Student: The target is YhcF, a GntR-family DNA-binding transcriptional regulator from Actinomycetes, and the starting design is a 65-residue minibinder.

Target sequence: MVKIDHQGETPPYEQVRVHYAHAISNRELPVGAKLPTVRALAKDLGLAVNTVARAYRELEEAGLVETRGRAGTVVSANGDSNRERVRAAAAQYAAMSAELGLSSQEAMEIVRAALRA

Starting design: SRVERARRIREGLQAEIHDVGAELAEMKAAGASSPEDEARIERLYDRFDRLLGRYFAVSRWLAAQ

Structure prediction before any mutation:
Amino acid sequence: MVKIDHQGETPPYEQVRVHYAHAISNRELPVGAKLPTVRALAKDLGLAVNTVARAYRELEEAGLVETRGRAGTVVSANGDSNRERVRAAAAQYAAMSAELGLSSQEAMEIVRAALRA
Amino acid sequence: SRVERARRIREGLQAEIHDVGAELAEMKAAGASSPEDEARIERLYDRFDRLLGRYFAVSRWLAAQ
Repeated sequence: MVKIDHQGETPPYEQVRVHYAHAISNRELPVGAKLPTVRALAKDLGLAVNTVARAYRELEEAGLVETRGRAGTVVSANGDSNRERVRAAAAQYAAMSAELGLSSQEAMEIVRAALRA
Repeated sequence: SRVERARRIREGLQAEIHDVGAELAEMKAAGASSPEDEARIERLYDRFDRLLGRYFAVSRWLAAQ
């Protein structure tokens, strides 16, 4: 039975894409983990193969997955590296804040404001 | 250029993939279930997989340029 929301504003291909993007971001699917084949996932979700294929193409274009020939589609090391890049930036921000004499509270308030913008 | 040609090949592959997927959807909607229908459906899935693999291969080549 398909559990895709067909009544909402979000197209089914985007729902699939977001699901996998979140799973990769949350590390529920680690680097190198295999995604289902397009055929298998389309069958499981009751979707057309073109719908799932579009989601997979968009994930690959975003650098989150890659194909490895007969091994299929896997979570890319490049996608996982985005989280490490953000962590490195945060470490740099913390070092700069400390050097300039900002309190932890003020440094946190600055980040909150940037995130709300 | 070779990059422009590769992009056009990828666009063509995307169109072929869409056509094969649409035919699969049409056969399923029509209730195609005879042994002959199932054999054709299997051939269409095989072609779909091959086209998608070629699409990703061209994408990998383009990313390396």

How does this design sit on the target?

Tutor: The model cannot place it with any confidence. Every structure and outcome here is computed, so each verdict comes from a predicted interface and none from an assay. Each mutant changes one binder residue and is compared with the parent sequence, meaning the best design so far.

Student: What does Y45A, in the binder's second helix, do?

Tutor: The mutant is expected to be a weaker binder. Alanine removes a large aromatic side chain, but neither version has a reliable pose, so no particular contact can be blamed.

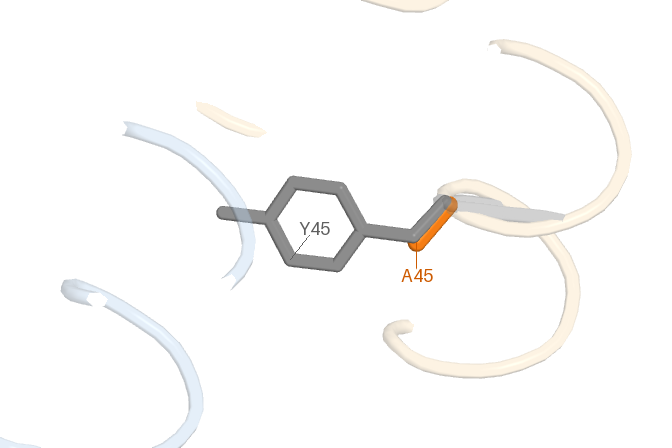
Y45A, with the old binder laid onto the new pose and no target residue near enough to draw; close-ups show old side chains in gray, new ones in orange and target residues in blue. The close-ups each come from a single predicted structure, whose polar contacts are dashed; the text counts only contacts that most of the models share.

Student: And Y45L?

Tutor: This too is expected to bind more weakly. Leucine keeps some hydrophobic bulk, so the ring or its hydroxyl may matter, though the placement is still too uncertain to say. Y45 stays.

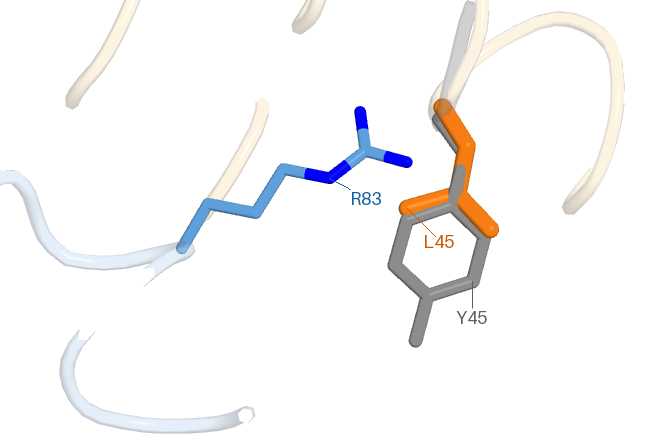
Y45L near target R83, with the old binder laid onto the new pose.

Student: What about A22E, in the first helix?

Tutor: It is expected to be a stronger binder, and it becomes the parent sequence. The design now has a defined pose, with E22 just brushing the target's N50. A longer, polar side chain may help locate the helix, although so faint a contact hardly explains the gain.

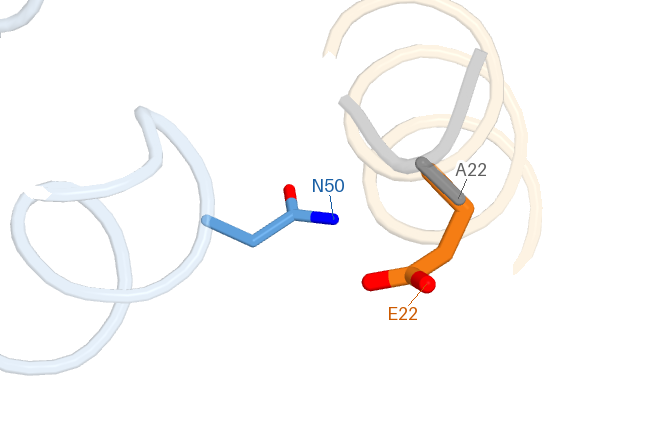
A22E beside target N50.

Student: How does Y55L, in the second helix, compare?

Tutor: A much weaker binder is expected. Y55 rests against the target's R57 and hydrogen-bonds to its E61, whereas the leucine mutant has no dependable pose. Leucine offers neither a hydroxyl nor a flat face for arginine to lie against, which may account for the drop.

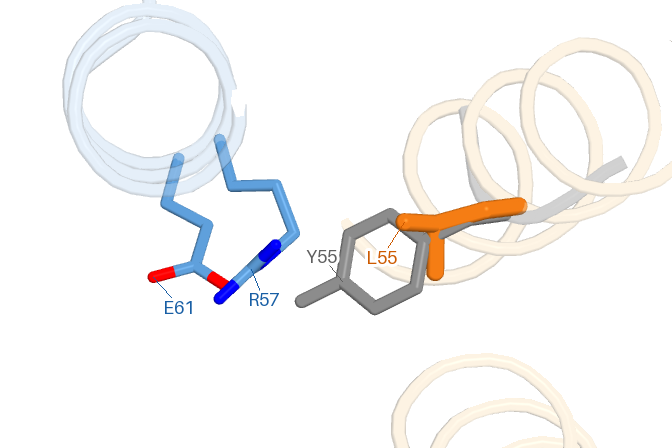
Y55L laid onto the parent's pose, with target R57 and E61.

Student: What happens with R60G, near the end of that helix?

Tutor: This mutant is expected to be a much stronger binder, so the mutation is carried forward. The binder's R60 hydrogen-bonds to the backbone of target T67. Glycine gives that up and only grazes target E60, but the binder's S59 gains a hydrogen bond to that glutamate. Removing the long side chain plausibly lets the helix settle more favorably.

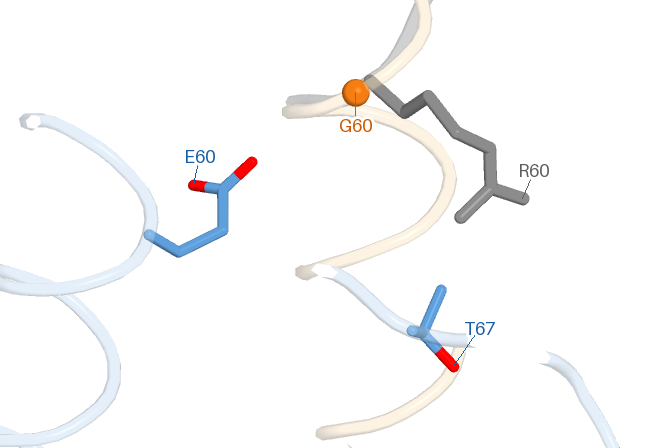
R60G with target E60 and T67.

Student: What does Y45D do in this parent sequence?

Tutor: It is expected to bind far more weakly. Y45 now lies against the target's R39, and with aspartate the model can no longer place the binder. An acid might seem a natural partner for arginine, but this short one probably cannot replace the ring's broad surface.

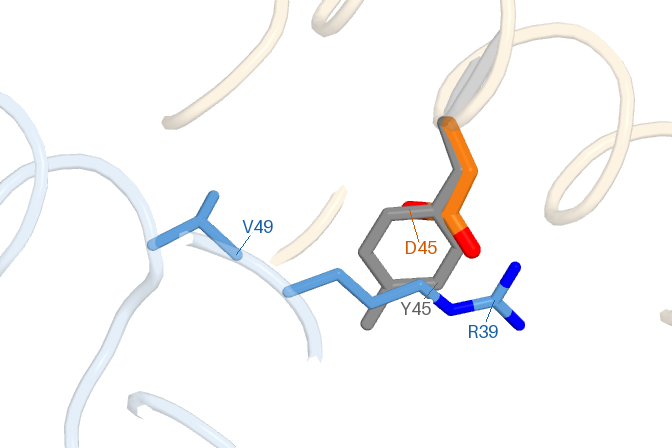
Y45D laid onto the parent's pose, with target R39 and V49.

Student: And F56E, also in the second helix?

Tutor: Expect a much weaker binder. F56 nestles among target Y56, R57, E60 and T67, while glutamate keeps only T67, through packing and a backbone hydrogen bond. Binder F48 loses target A53, Y55 loses R57, and S59 loses E60. A new salt bridge from binder D49 to target R39 does not compensate, suggesting that the phenyl ring seats much of the helix.

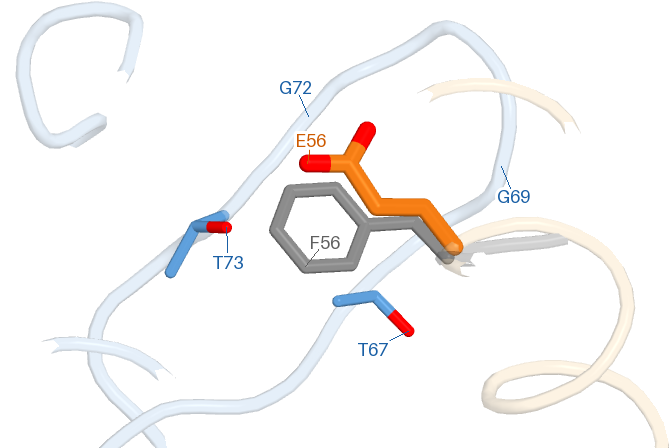
F56E with target T67, G69, G72 and T73, the old binder laid onto the new pose.

Student: How does S59E fare?

Tutor: The prediction is for far weaker binding. Serine hydrogen-bonds to the target's E60. Glutamate still touches that residue, but brings its negative charge close to both E60 and E61 of the target. Repulsion in place of a hydrogen bond is the likely cause.

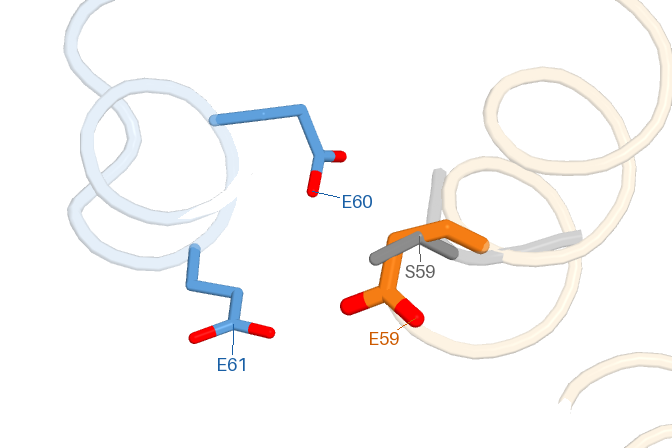
S59E with target E60 and E61.

Student: Back in the first helix, what about E22I?

Tutor: That mutant is expected to be a much weaker binder. In the current parent sequence, E22 hydrogen-bonds to the target's N50. Isoleucine has no polar group to offer the asparagine's amide, and it makes only a glancing contact.

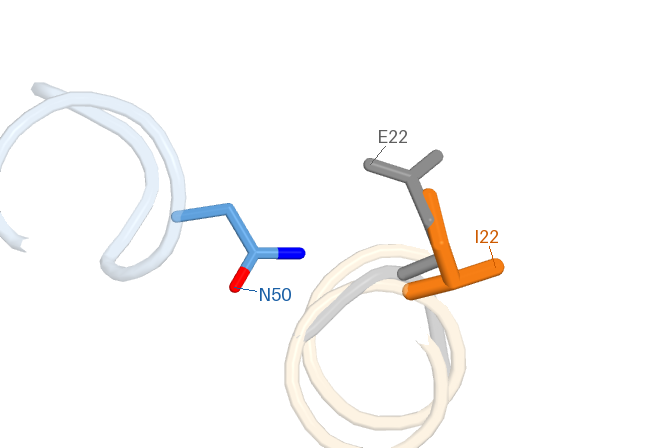
E22I beside target N50.

Student: And E22Q?

Tutor: Binding is again expected to be much weaker. Glutamine has nearly the shape of glutamate and can form hydrogen bonds, yet here it scarcely reaches target N50. The charged carboxylate, a stronger acceptor, may be what the position needs.

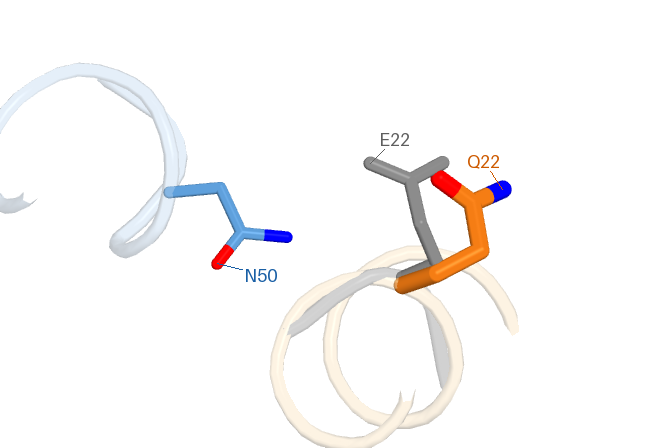
E22Q beside target N50.

Student: What does Y55D do?

Tutor: It is expected to be a weaker binder. Aspartate exchanges the tyrosine's packing against target R57 for a salt bridge with it, and the binder's S59 loses its hydrogen bond to target E60. The charge pair apparently does not make up for the missing ring.

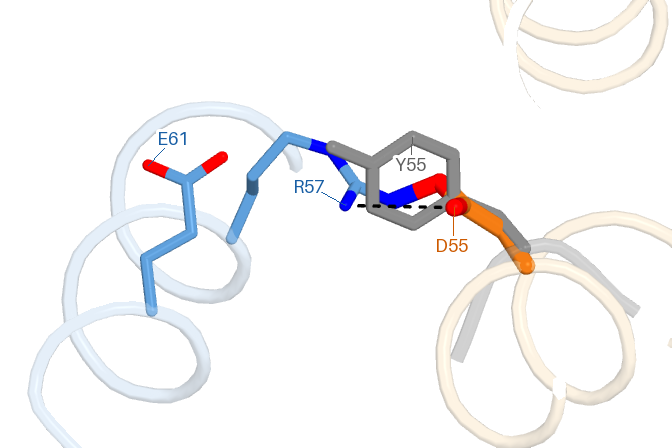
Y55D with target R57 and E61.

Student: What about E22K?

Tutor: Far weaker binding is expected. The hydrogen bond to target N50 gives way to a marginal touch. Lysine reverses the charge and cannot accept a hydrogen bond, which fits the idea that a carboxylate is preferred. E22 remains.

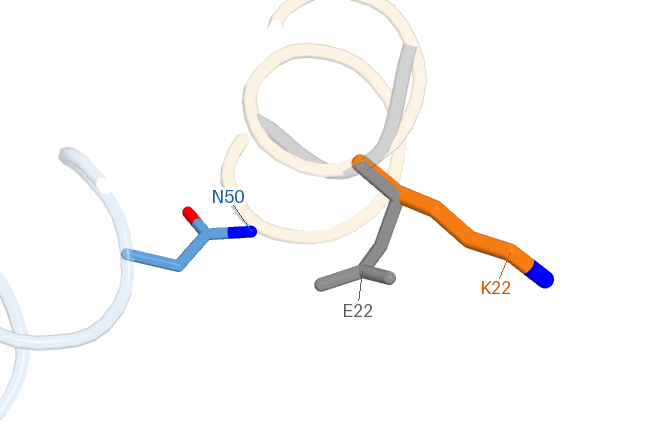
E22K beside target N50.

Student: How does I17T, earlier in the first helix, turn out?

Tutor: A stronger binder is expected, and this becomes the parent sequence. Isoleucine and threonine both merely skim the target's N50, so the gain seems indirect. Binder H18 now packs against target N50, Y45 against V49, and L52 against A53. The smaller side chain may let both helices fit more closely.

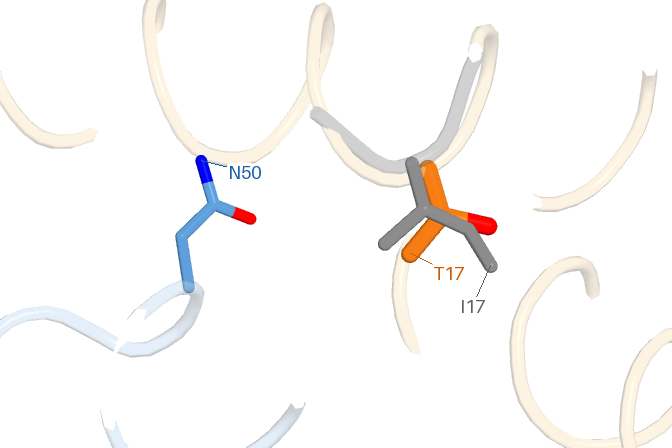
I17T beside target N50.

Student: With T17 in place, what does Y45D do?

Tutor: It is still expected to be a much weaker binder. Y45 now covers both R39 and V49 of the target, and the aspartate mutant again lacks a trustworthy pose. A small, charged side chain is probably a poor match for valine and the hydrocarbon stretch of arginine.

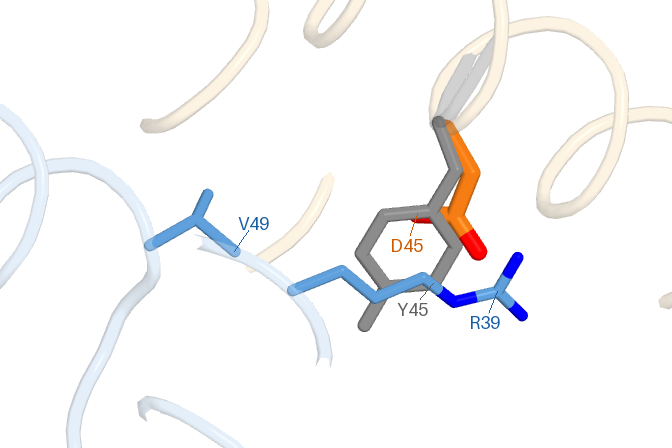
Y45D laid onto the parent's pose, with target R39 and V49.

Student: And F48G, one turn further along?

Tutor: This mutant is expected to bind much more weakly. F48 fills a hydrophobic patch formed by target V38, V49 and A53, and with glycine the pose becomes uncertain. Glycine would leave that patch uncovered and may also loosen the helix; the two effects cannot be separated here.

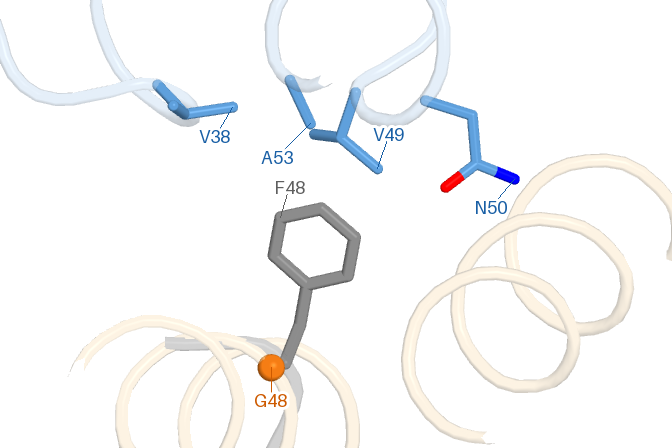
F48G laid onto the parent's pose, with target V38, V49, N50 and A53.

Student: What happens with G21L, in the first helix?

Tutor: It is expected to be a far weaker binder. G21 sits just within reach of the target's V49 and N50, and with leucine no convincing placement emerges. There is probably too little room for a bulky side chain where the helix passes the target.

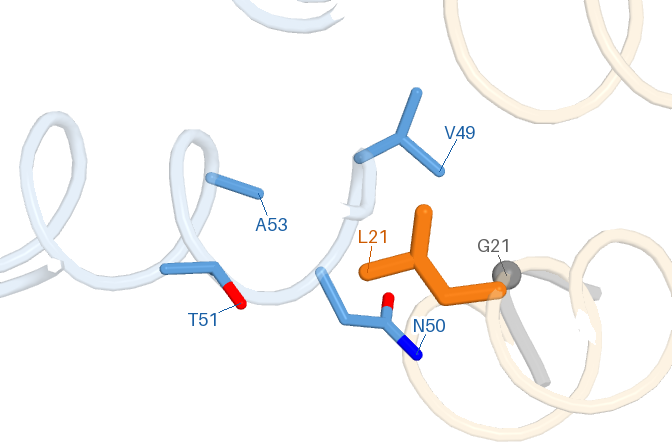
G21L laid onto the parent's pose, with target V49, N50, T51 and A53.

Student: What about Y55H?

Tutor: It is expected to bind about as well as the parent sequence, which keeps Y55. Histidine still lies against the target's R57, although binder L52 loses its contact with target A53. Taken with the leucine and aspartate mutants, this suggests that a flat ring is the useful feature.

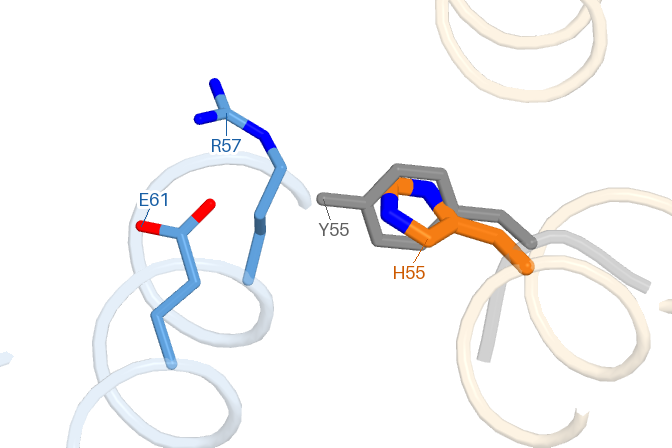
Y55H with target R57 and E61.

Student: And F56H?

Tutor: Here a weaker binder is expected. Of the four target residues around F56, histidine keeps only T67, with packing and a backbone hydrogen bond. Binder L52, Y55 and S59 lose their contacts with target A53, R57 and E60, while binder D46 and D49 gain salt bridges to target R39. As with glutamate, the binder seems to shift when this side chain becomes polar.

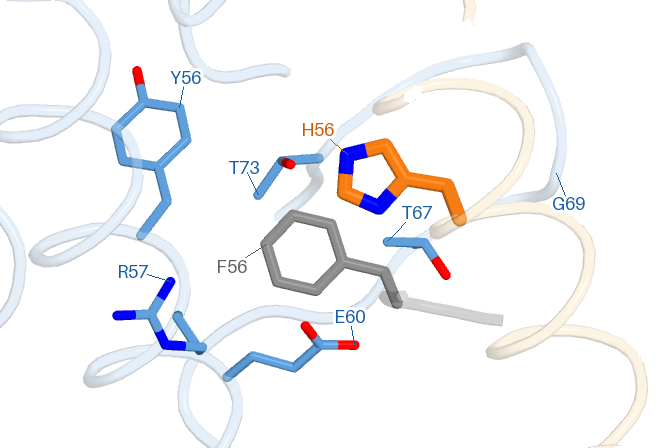
F56H with target Y56, R57, E60, T67, G69 and T73.

Student: How does E42A, early in the second helix, compare?

Tutor: Little change in binding is expected, so E42 stays. Its salt bridge with the target's R39 disappears, and alanine makes no lasting contact. The binder's D46 and D49 pair with R39 instead, which probably offsets the loss.

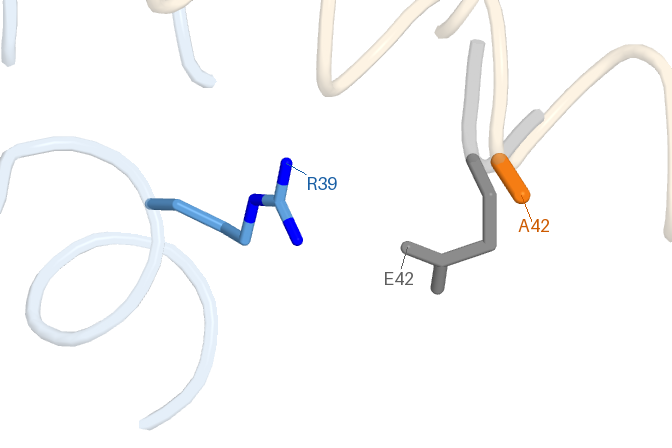
E42A with target R39.

Student: Which design is best overall?

Tutor: The one carrying A22E, R60G and I17T. It is expected to be a much stronger binder than the starting design, and its interface is predicted with confidence.

Final design: SRVERARRIREGLQAETHDVGEELAEMKAAGASSPEDEARIERLYDRFDRLLGRYFAVSGWLAAQ

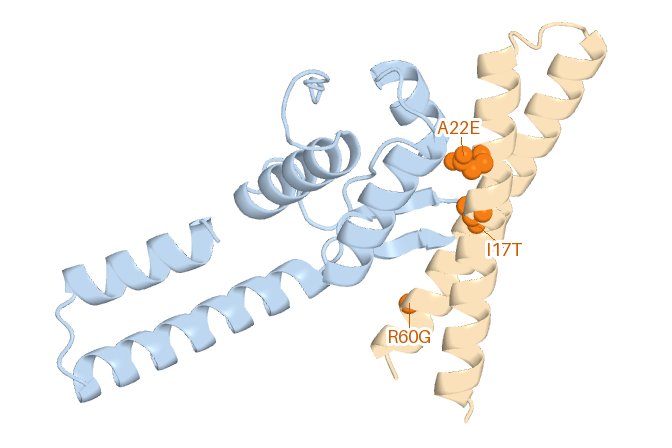
The final complex, with the target in pale blue, the binder in pale orange and side chains that differ from the start as orange spheres.

Student: So what does this target want from a binder?

Tutor: The predictions favor a row of aromatic and hydrophobic side chains along the binder's second helix. Y45 covers target R39 and V49, F48 and L52 share the patch around target V38 and A53, and F56 sits among target Y56, R57, E60 and T67. Binder position 55 favors a flat ring against target R57, either tyrosine or histidine.

Polar contacts complete the modelled interface: glutamate at binder position 22 for target N50, serine at 59 for target E60, and an acid near target R39, which need not be E42. Binder Q14 and H18 also touch target R57 and N50, respectively, though neither is varied. The predictions prefer glycine at binder positions 21 and 60, and threonine over isoleucine at 17.

They argue against bulk at binder position 21, an acid at 59 facing the target's glutamates, and giving up the carboxylate at 22. They also disfavor replacing the aromatic rings with small or charged side chains, even when a new salt bridge forms.